Tuning a nanobody against high-potential iron-sulfur protein

The target is high-potential iron-sulfur protein, a small electron carrier from the Chromatiaceae.

Target sequence: VPANAVTESDPAAVALKYHRDAASSERVAAARPGLPPEEQHCENCQFMNPDSAAADWKGCQLFPGKLINLSGWCASWTLRAG

The site is a largely nonpolar patch formed by a short helix and nearby loops, and the binder is a nanobody, numbered sequentially rather than by an antibody scheme.

Starting nanobody: EVQLVESGGGQVETGGSLRLSCQASGSIEDLLLVAWFRQRPGKEREFVATILTFNGITTYGSSVKGRFTISRDNAKSTVYLQMNSLKPEDTAVYYCYALYEKGDSWGQGTQVTVSS

The two are predicted to dock like this:
């Protein structure tokens, strides 16, 4: 785990209901549009930035200076336009 | 650093309503999100509500969903928490929280007391 990974207890992470493992998240209940909930991850989120060399840990516009896990999810998940 | 000042706290009877205000020292449009947290007596600080500034999406804690509404007024650089159907369990210090690109900020808190 990178030193600058988002900690799930960080206030911003709590406010966004972020989890490193989307299976532990509220994505089914949230029912955000664009994909079935079980397919929603940070990897296909509009806010993910591929600006880190780490394979599974990338930037996110909603967590400046920190890394999210590509298998994660948060309540602001938005389908990435291609 | 963004400064946040809460106001609107006070004492109210069960079933009553209050509106909290959180005024930011700069434009709310420059923030990523604004949230309310609260700390009940003897408890850890807990999440209440969030609004994302760029698209207005709101999220609520399960204990307040349906009773509380977060909103904003960009012209006044203010975020509000409308609290309806208040219960004694809502008694807490309510804190405003803002996240922005260079960091985050907390307000000093405002006391809400709900009497039986």
């Amino acid at each position: 785990v990178p030193a600058n990974a988002v900690t799930e207890s960080d206030p911003a992470a709590v406010a966004l209901k972020y989890h490193r493992d989307a299976a532990s998240s509220e994505r089914v209940a949230a029912a955000r549009p664009g994909l079935p909930p079980e397919e929603q991850h940070c990897e296909n989120c509009q806010f993910m930035n591929p600006d880190s060399a780490a394979a599974d840990w990338k930037g996110c516009q909603l967590f400046p200076g920190k890394l999210i896990n590509l298998s994660g999810w948060c309540a602001s998940w938005t389908l990435r336009a291609g | 650093e963004v400064q946040l000042v809460e106001s609107g706290g006070g004492q109210v009877e069960t079933g009553g309503s209050l509106r909290l205000s959180c005024q930011a020292s700069g434009s709310i449009e420059d923030l990523l999100l604004v949230a309310w947290f609260r700390q009940r007596p003897g408890k850890e600080r807990e999440f209440v509500a969030t609004i994302l500034t760029f698209n207005g999406i709101t999220t609520y804690g399960s204990s307040v969903k349906g009773r509380f509404t977060i909103s904003r007024d960009n012209a006044k650089s203010t975020v509000y928490l409308q609290m309806n159907s208040l219960k004694p369990e809502d008694t807490a210090v309510y804190y405003c929280y803002a996240l922005y690109e260079k960091g985050d900020s907390w307000g000093q808190g405002t006391q809400v007391t709900v009497s039986s």

The target's helix presents Pro11, Ala12, Val14, Ala15 and Leu16, with Lys17 just beyond it and Leu62, Phe63 and Pro64 on a neighbouring loop. All structures and binding outcomes here are computed, not measured. Each mutant is built on, and compared with, the best design so far, called the parent sequence.

Mutant 1. The substitutions are Leu33 to Arg in CDR1 and Thr59 to Glu in CDR2. Leu33 rests against target Leu16, and Thr59 against target Lys17. In silico, affinity falls far below that of the parent sequence. No reliable binding mode emerges. Burying arginine's charge against a nonpolar helix is a plausible cause, though Glu59 could contribute.

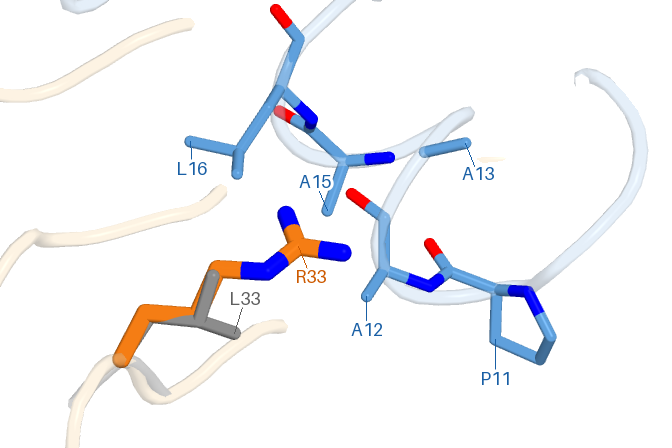
Leu33 to Arg, overlaid on the parent's pose near target Ala12, Ala15 and Leu16, with the old side chain gray, the new one orange and target residues blue. The close-ups each come from a single predicted structure, whose polar contacts are dashed; the text counts only contacts that most of the models share.

Mutant 2. Leu33, the binder's contact with target Leu16, goes to Pro on its own. We'd expect binding to be much weaker than the parent's. Proline still touches Leu16, so the contacts alone don't explain the drop. Its shorter reach, rigid ring and missing backbone NH may suit this position poorly.

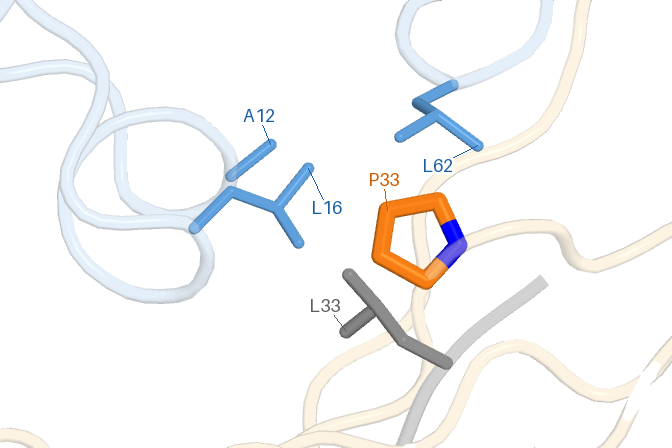
Leu33 to Pro, with target Ala12, Leu16 and Leu62.

Mutant 3. This pairs Thr50 to Asn in CDR2 with Glu101 to Ser in CDR3. Thr50 lies against target Ala15 and hydrogen-bonds to its backbone, while Glu101 leans on target Pro64. Predicted binding is impaired. Asn50 stays beside Ala15 without the hydrogen bond, and Ser101 hardly reaches Pro64. Either loss could matter, particularly if asparagine's polar group is left without a partner.

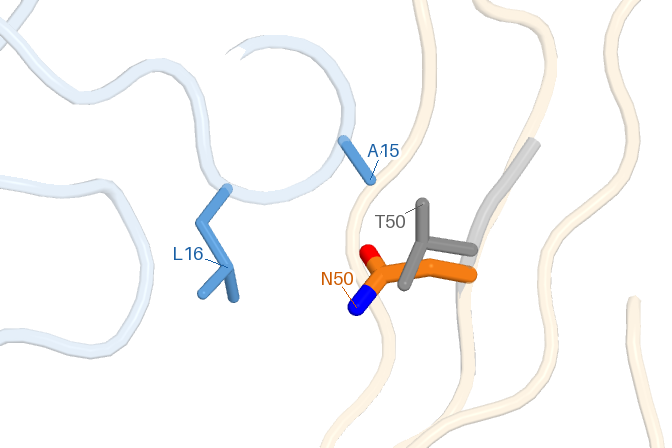
Thr50 to Asn, with target Ala15 and Leu16.

Mutant 4. CDR3 takes Tyr97 to Leu and Leu99 to Tyr. Tyr97 covers target Pro11 and Ala12, and Leu99 also meets Ala12. Computed affinity declines relative to the parent sequence. Tyr99 keeps its Ala12 contact, but Leu97 reaches only Pro11, and binder Thr50 loses its hydrogen bond to Ala15. The nanobody may sit less snugly on the helix, though this pair can't tell us which change is responsible.

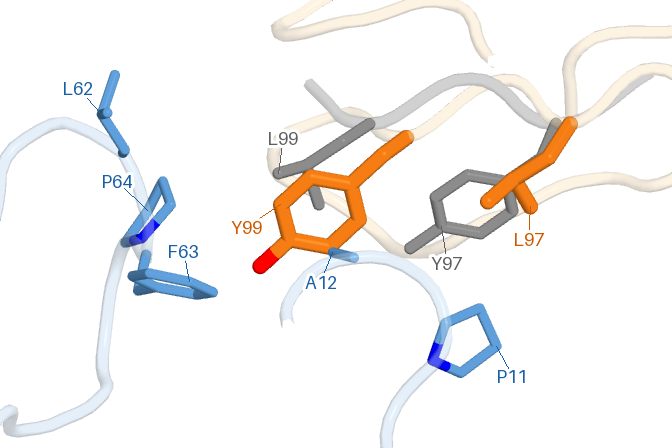
Tyr97 to Leu and Leu99 to Tyr, with target Pro11, Ala12 and Leu62 through Pro64.

Mutant 5. Next are Leu33 to Phe and, in CDR2, Ile57 to Asp. Leu33 touches target Leu16, while Ile57 only grazes target Arg32. We'd expect stronger binding than the parent's, so both substitutions are carried forward. Phe33 spreads across Ala12, Ala15 and Leu16, and Asp57 forms a salt bridge with Arg32. Small alanines leave room for a broad ring, and a carboxylate complements arginine, so either or both could account for the gain.

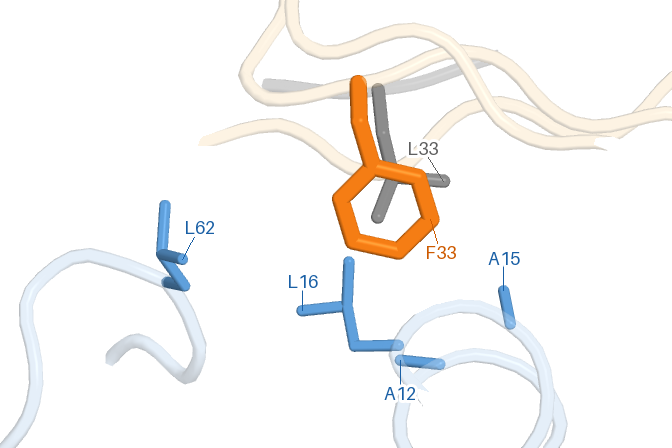
Leu33 to Phe, with target Ala12, Ala15, Leu16 and Leu62.

Mutant 6. Here we have Phe33 to Tyr and, in CDR2, Leu52 to Val. Phe33 spans target Ala12, Ala15 and Leu16, and Leu52 meets target Leu62. Modelled binding is severely impaired. The nanobody shifts, placing Val52 against Pro11 and Ala12, while Tyr33 keeps only Ala15 and Leu16. In the binder's framework, Phe37 loses target Val14 and Ala15, and Phe47 loses target Lys17. An added hydroxyl in a nonpolar spot, a shorter side chain at 52, or both may unseat the pose.

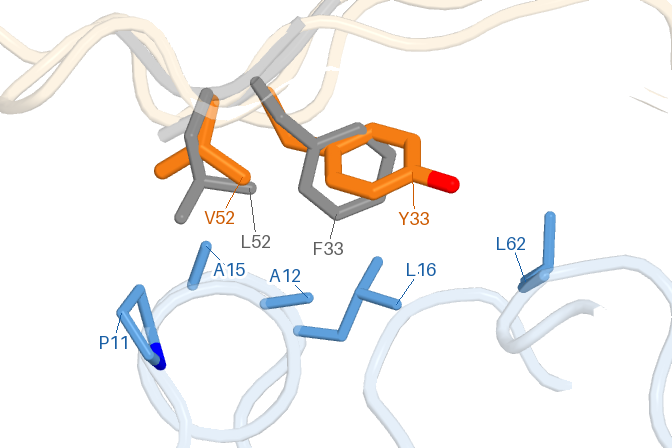
Phe33 to Tyr and Leu52 to Val, with the parent overlaid on the new pose beside target Pro11, Ala12, Ala15, Leu16 and Leu62.

Mutant 7. CDR1 takes Asp30 to His and Leu32 to Ile. Asp30 has no consistent contact with the target, and binder Leu32 rests on target Pro64. In silico, affinity improves over the parent sequence, and both substitutions stay. Ile32 touches Leu62 as well as Pro64, suggesting that its branched shape fits this nonpolar loop better. His30 makes no lasting contact either, but an indirect contribution remains possible.

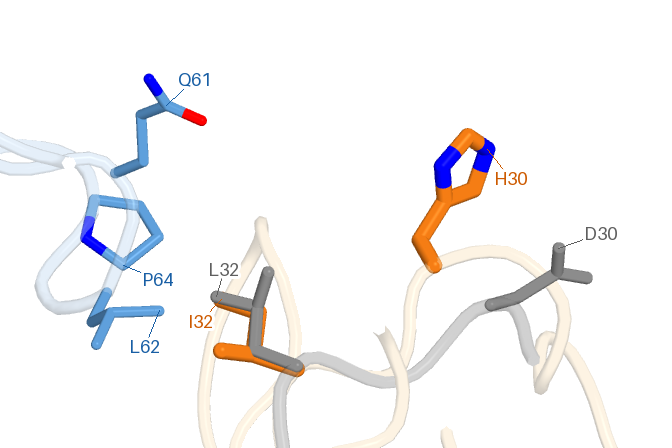
Asp30 to His and Leu32 to Ile, with target Gln61, Leu62 and Pro64.

Mutant 8. This combines Leu52 to Phe with Tyr97 to Lys. In the current parent, Leu52 just brushes target Leu16 and Ser76, while Tyr97 lies over Pro11 and Ala12. We'd expect far weaker binding than the parent's. The prediction settles on no dependable pose. Lysine replaces a flat packing surface with a flexible, charged chain, and Phe52 might add crowding.

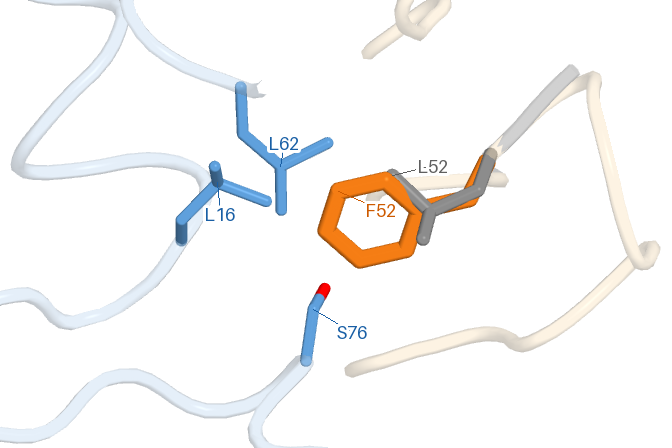
Leu52 to Phe, overlaid on the parent's pose near target Leu16, Leu62 and Ser76.

Mutant 9. The single substitution is Glu101 to Asn, where the glutamate now makes only glancing contact with target Pro64. Predicted binding is essentially preserved, and the parent sequence stays as it is. Asn101 is equally marginal against Pro64, which suggests that the negative charge contributes little in this background.

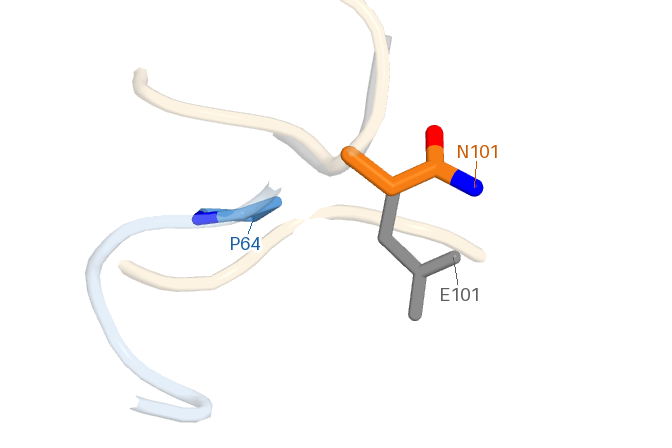
Glu101 to Asn, with target Pro64.

Mutant 10. The pair is Thr50 to Ile and Tyr97 to Arg. Thr50 supplies the hydrogen bond to the backbone of target Ala15, and Tyr97 covers Pro11 and Ala12. Computed affinity drops sharply relative to the parent sequence. There is no trustworthy complex to inspect. Isoleucine lacks threonine's hydroxyl, and arginine brings charge to a nonpolar contact, so either could be at fault.

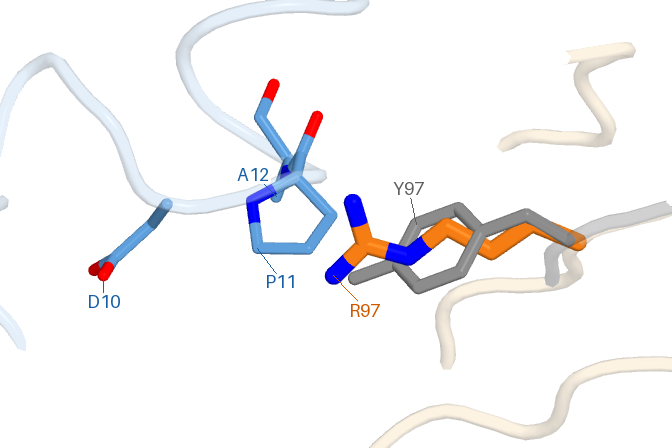
Tyr97 to Arg, overlaid on the parent's pose near target Asp10, Pro11 and Ala12.

Mutant 11. CDR3 takes Leu99 to Asn and Tyr100 to Trp. Leu99 sits against target Ala12, while Tyr100 skims Pro64. We'd expect weaker binding than the parent's. Asn99 only brushes Ala12 and Leu62, and Trp100 finds no stable contact. Binder Tyr97 gains a hydrogen bond to the Ala12 backbone, but that apparently doesn't compensate, perhaps because nonpolar packing at 99 is lost.

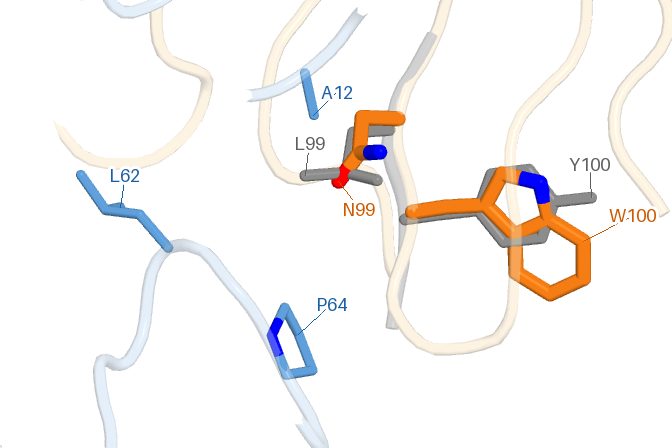
Leu99 to Asn and Tyr100 to Trp, with target Ala12, Leu62 and Pro64.

Mutant 12. Tyr97, the ring over target Pro11 and Ala12, goes to Thr alone. Modelled binding is greatly impaired. No convincing pose remains, and this time the effect belongs to one position. Since leucine, lysine and arginine here also appear in weaker mutants, the likely requirement is a large aromatic face against the proline ring, beyond simply avoiding charge.

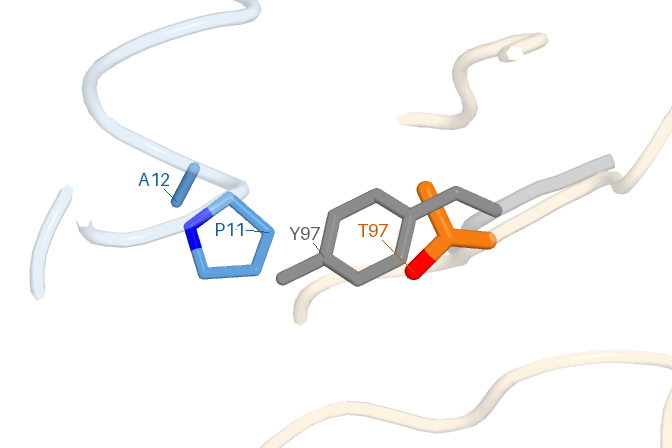
Tyr97 to Thr, with target Pro11 and Ala12.

Mutant 13. Leu99, which contacts target Ala12, goes to Tyr, this time with Tyr97 in place. In silico, affinity improves over the parent sequence, and the substitution is kept. Tyr99 touches both Ala12 and Phe63, so its longer ring seems to bridge the target's helix and loop. Binder Tyr97 also gains a hydrogen bond to the Ala12 backbone, and Glu101 settles against Pro64. This points to Leu97 as the problem in mutant 4, although the parent has changed since then.

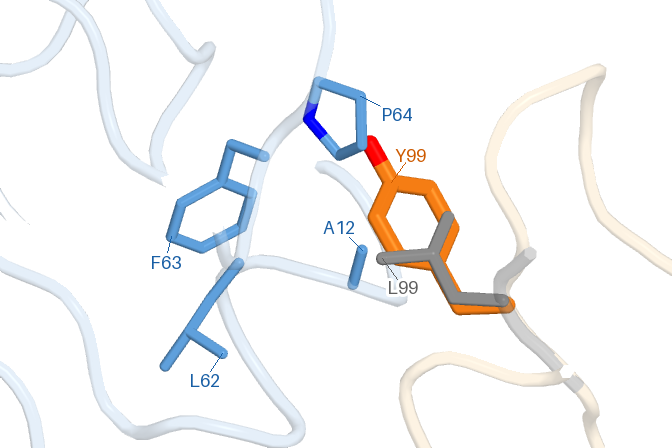
Leu99 to Tyr, with target Ala12, Leu62, Phe63 and Pro64.

Mutant 14. Binder Ile32, nestled against target Leu62 and Pro64, goes to Tyr. We'd expect binding to be much weaker than the parent's. Tyr32 keeps only Pro64, and binder Glu101 loses its own contact with that proline, although binder Phe47 picks up target Val14. The ring is probably too bulky for a spot that accommodates leucine and isoleucine.

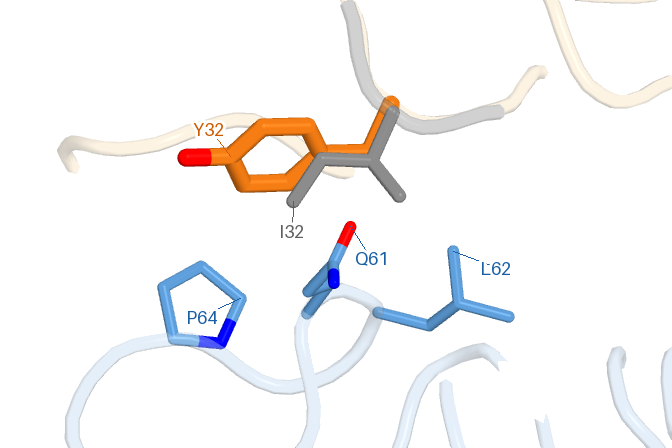
Ile32 to Tyr, with target Gln61, Leu62 and Pro64.

Mutant 15. The substitutions are Tyr99 to Asp and Glu101 to Asp. Tyr99 spans target Ala12 and Phe63, and Glu101 rests on Pro64. Predicted binding is heavily impaired. Asp99 loses Phe63 and scarcely meets Ala12 and Leu62, while Asp101 just grazes Pro64. Short carboxylates are costly to strip of water and offer little packing in return, which probably matters most at 99.

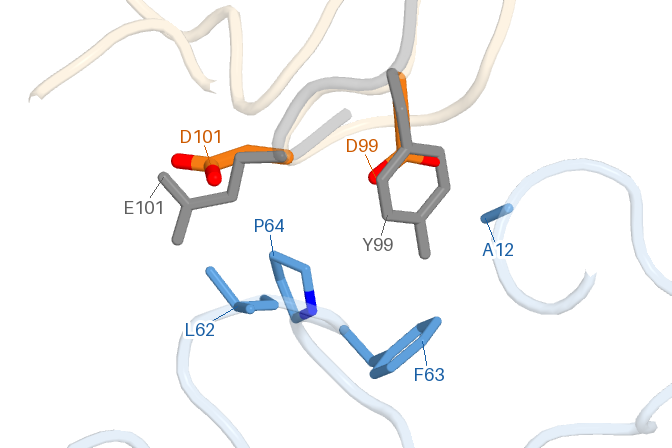
Tyr99 to Asp and Glu101 to Asp, with target Ala12 and Leu62 through Pro64.

Mutant 16. This combines Asp57 to Ile with Tyr99 to Asp. Asp57 pairs with target Arg32, and Tyr99 contacts Ala12 and Phe63. Computed affinity falls far below that of the parent sequence. Ile57 touches Arg32 but cannot form a salt bridge, and Asp99 only skims Ala12, Leu62 and Pro64. The binder also loses Tyr97's hydrogen bond and Glu101's contact with Pro64. Asp99 is common to this drop and the previous one, making it a likely culprit, though it is never tested alone.

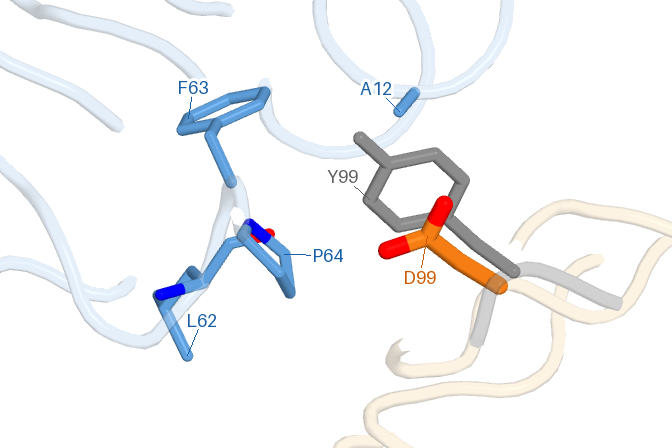
Tyr99 to Asp, with target Ala12 and Leu62 through Pro64.

The best design overall is mutant 13, carrying Asp30 to His, Leu32 to Ile, Leu33 to Phe, Ile57 to Asp and Leu99 to Tyr. It is predicted to bind far better than the starting nanobody, with a confidently modelled interface.

Final nanobody: EVQLVESGGGQVETGGSLRLSCQASGSIEHLIFVAWFRQRPGKEREFVATILTFNGDTTYGSSVKGRFTISRDNAKSTVYLQMNSLKPEDTAVYYCYAYYEKGDSWGQGTQVTVSS

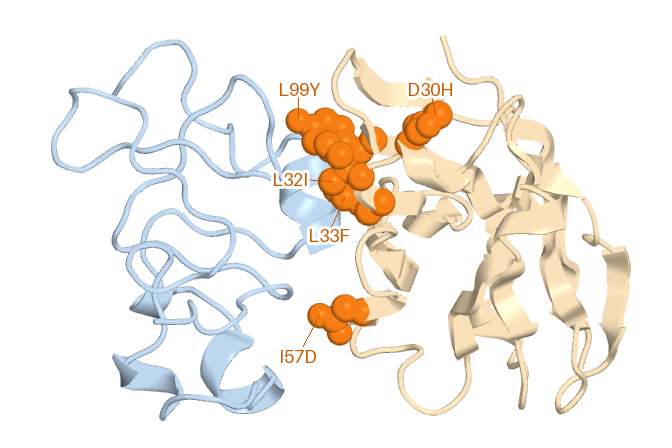
The whole final complex, with the target pale blue, the binder pale orange and side chains that differ from the start as orange spheres.

For this target, the predictions favor aromatic coverage of the helix: binder Phe33 over target Ala12, Ala15 and Leu16, Tyr97 over Pro11 and Ala12, and Tyr99 reaching from Ala12 to Phe63. Against target Leu62 and Pro64, they favor a compact aliphatic side chain such as isoleucine at binder position 32.

The favored polar groups have specific partners, with binder Thr50 bonding to the backbone of target Ala15 and Asp57 pairing with target Arg32. Binder Phe37, Phe47 and Trp106 add packing along the helix, Phe54 meets target Phe47, and Thr59 and the Tyr60 backbone engage target Lys17, though none of these is tested individually. Position 101 appears to tolerate asparagine, at least before Tyr99 is introduced.

The clearest things to avoid in the binder are proline at 33, tyrosine at 32 and threonine at 97. Paired substitutions also argue, less directly, against charge at 33, 97 or 99, a short polar residue at 99, tyrosine at 33, and replacing Thr50 or Leu52.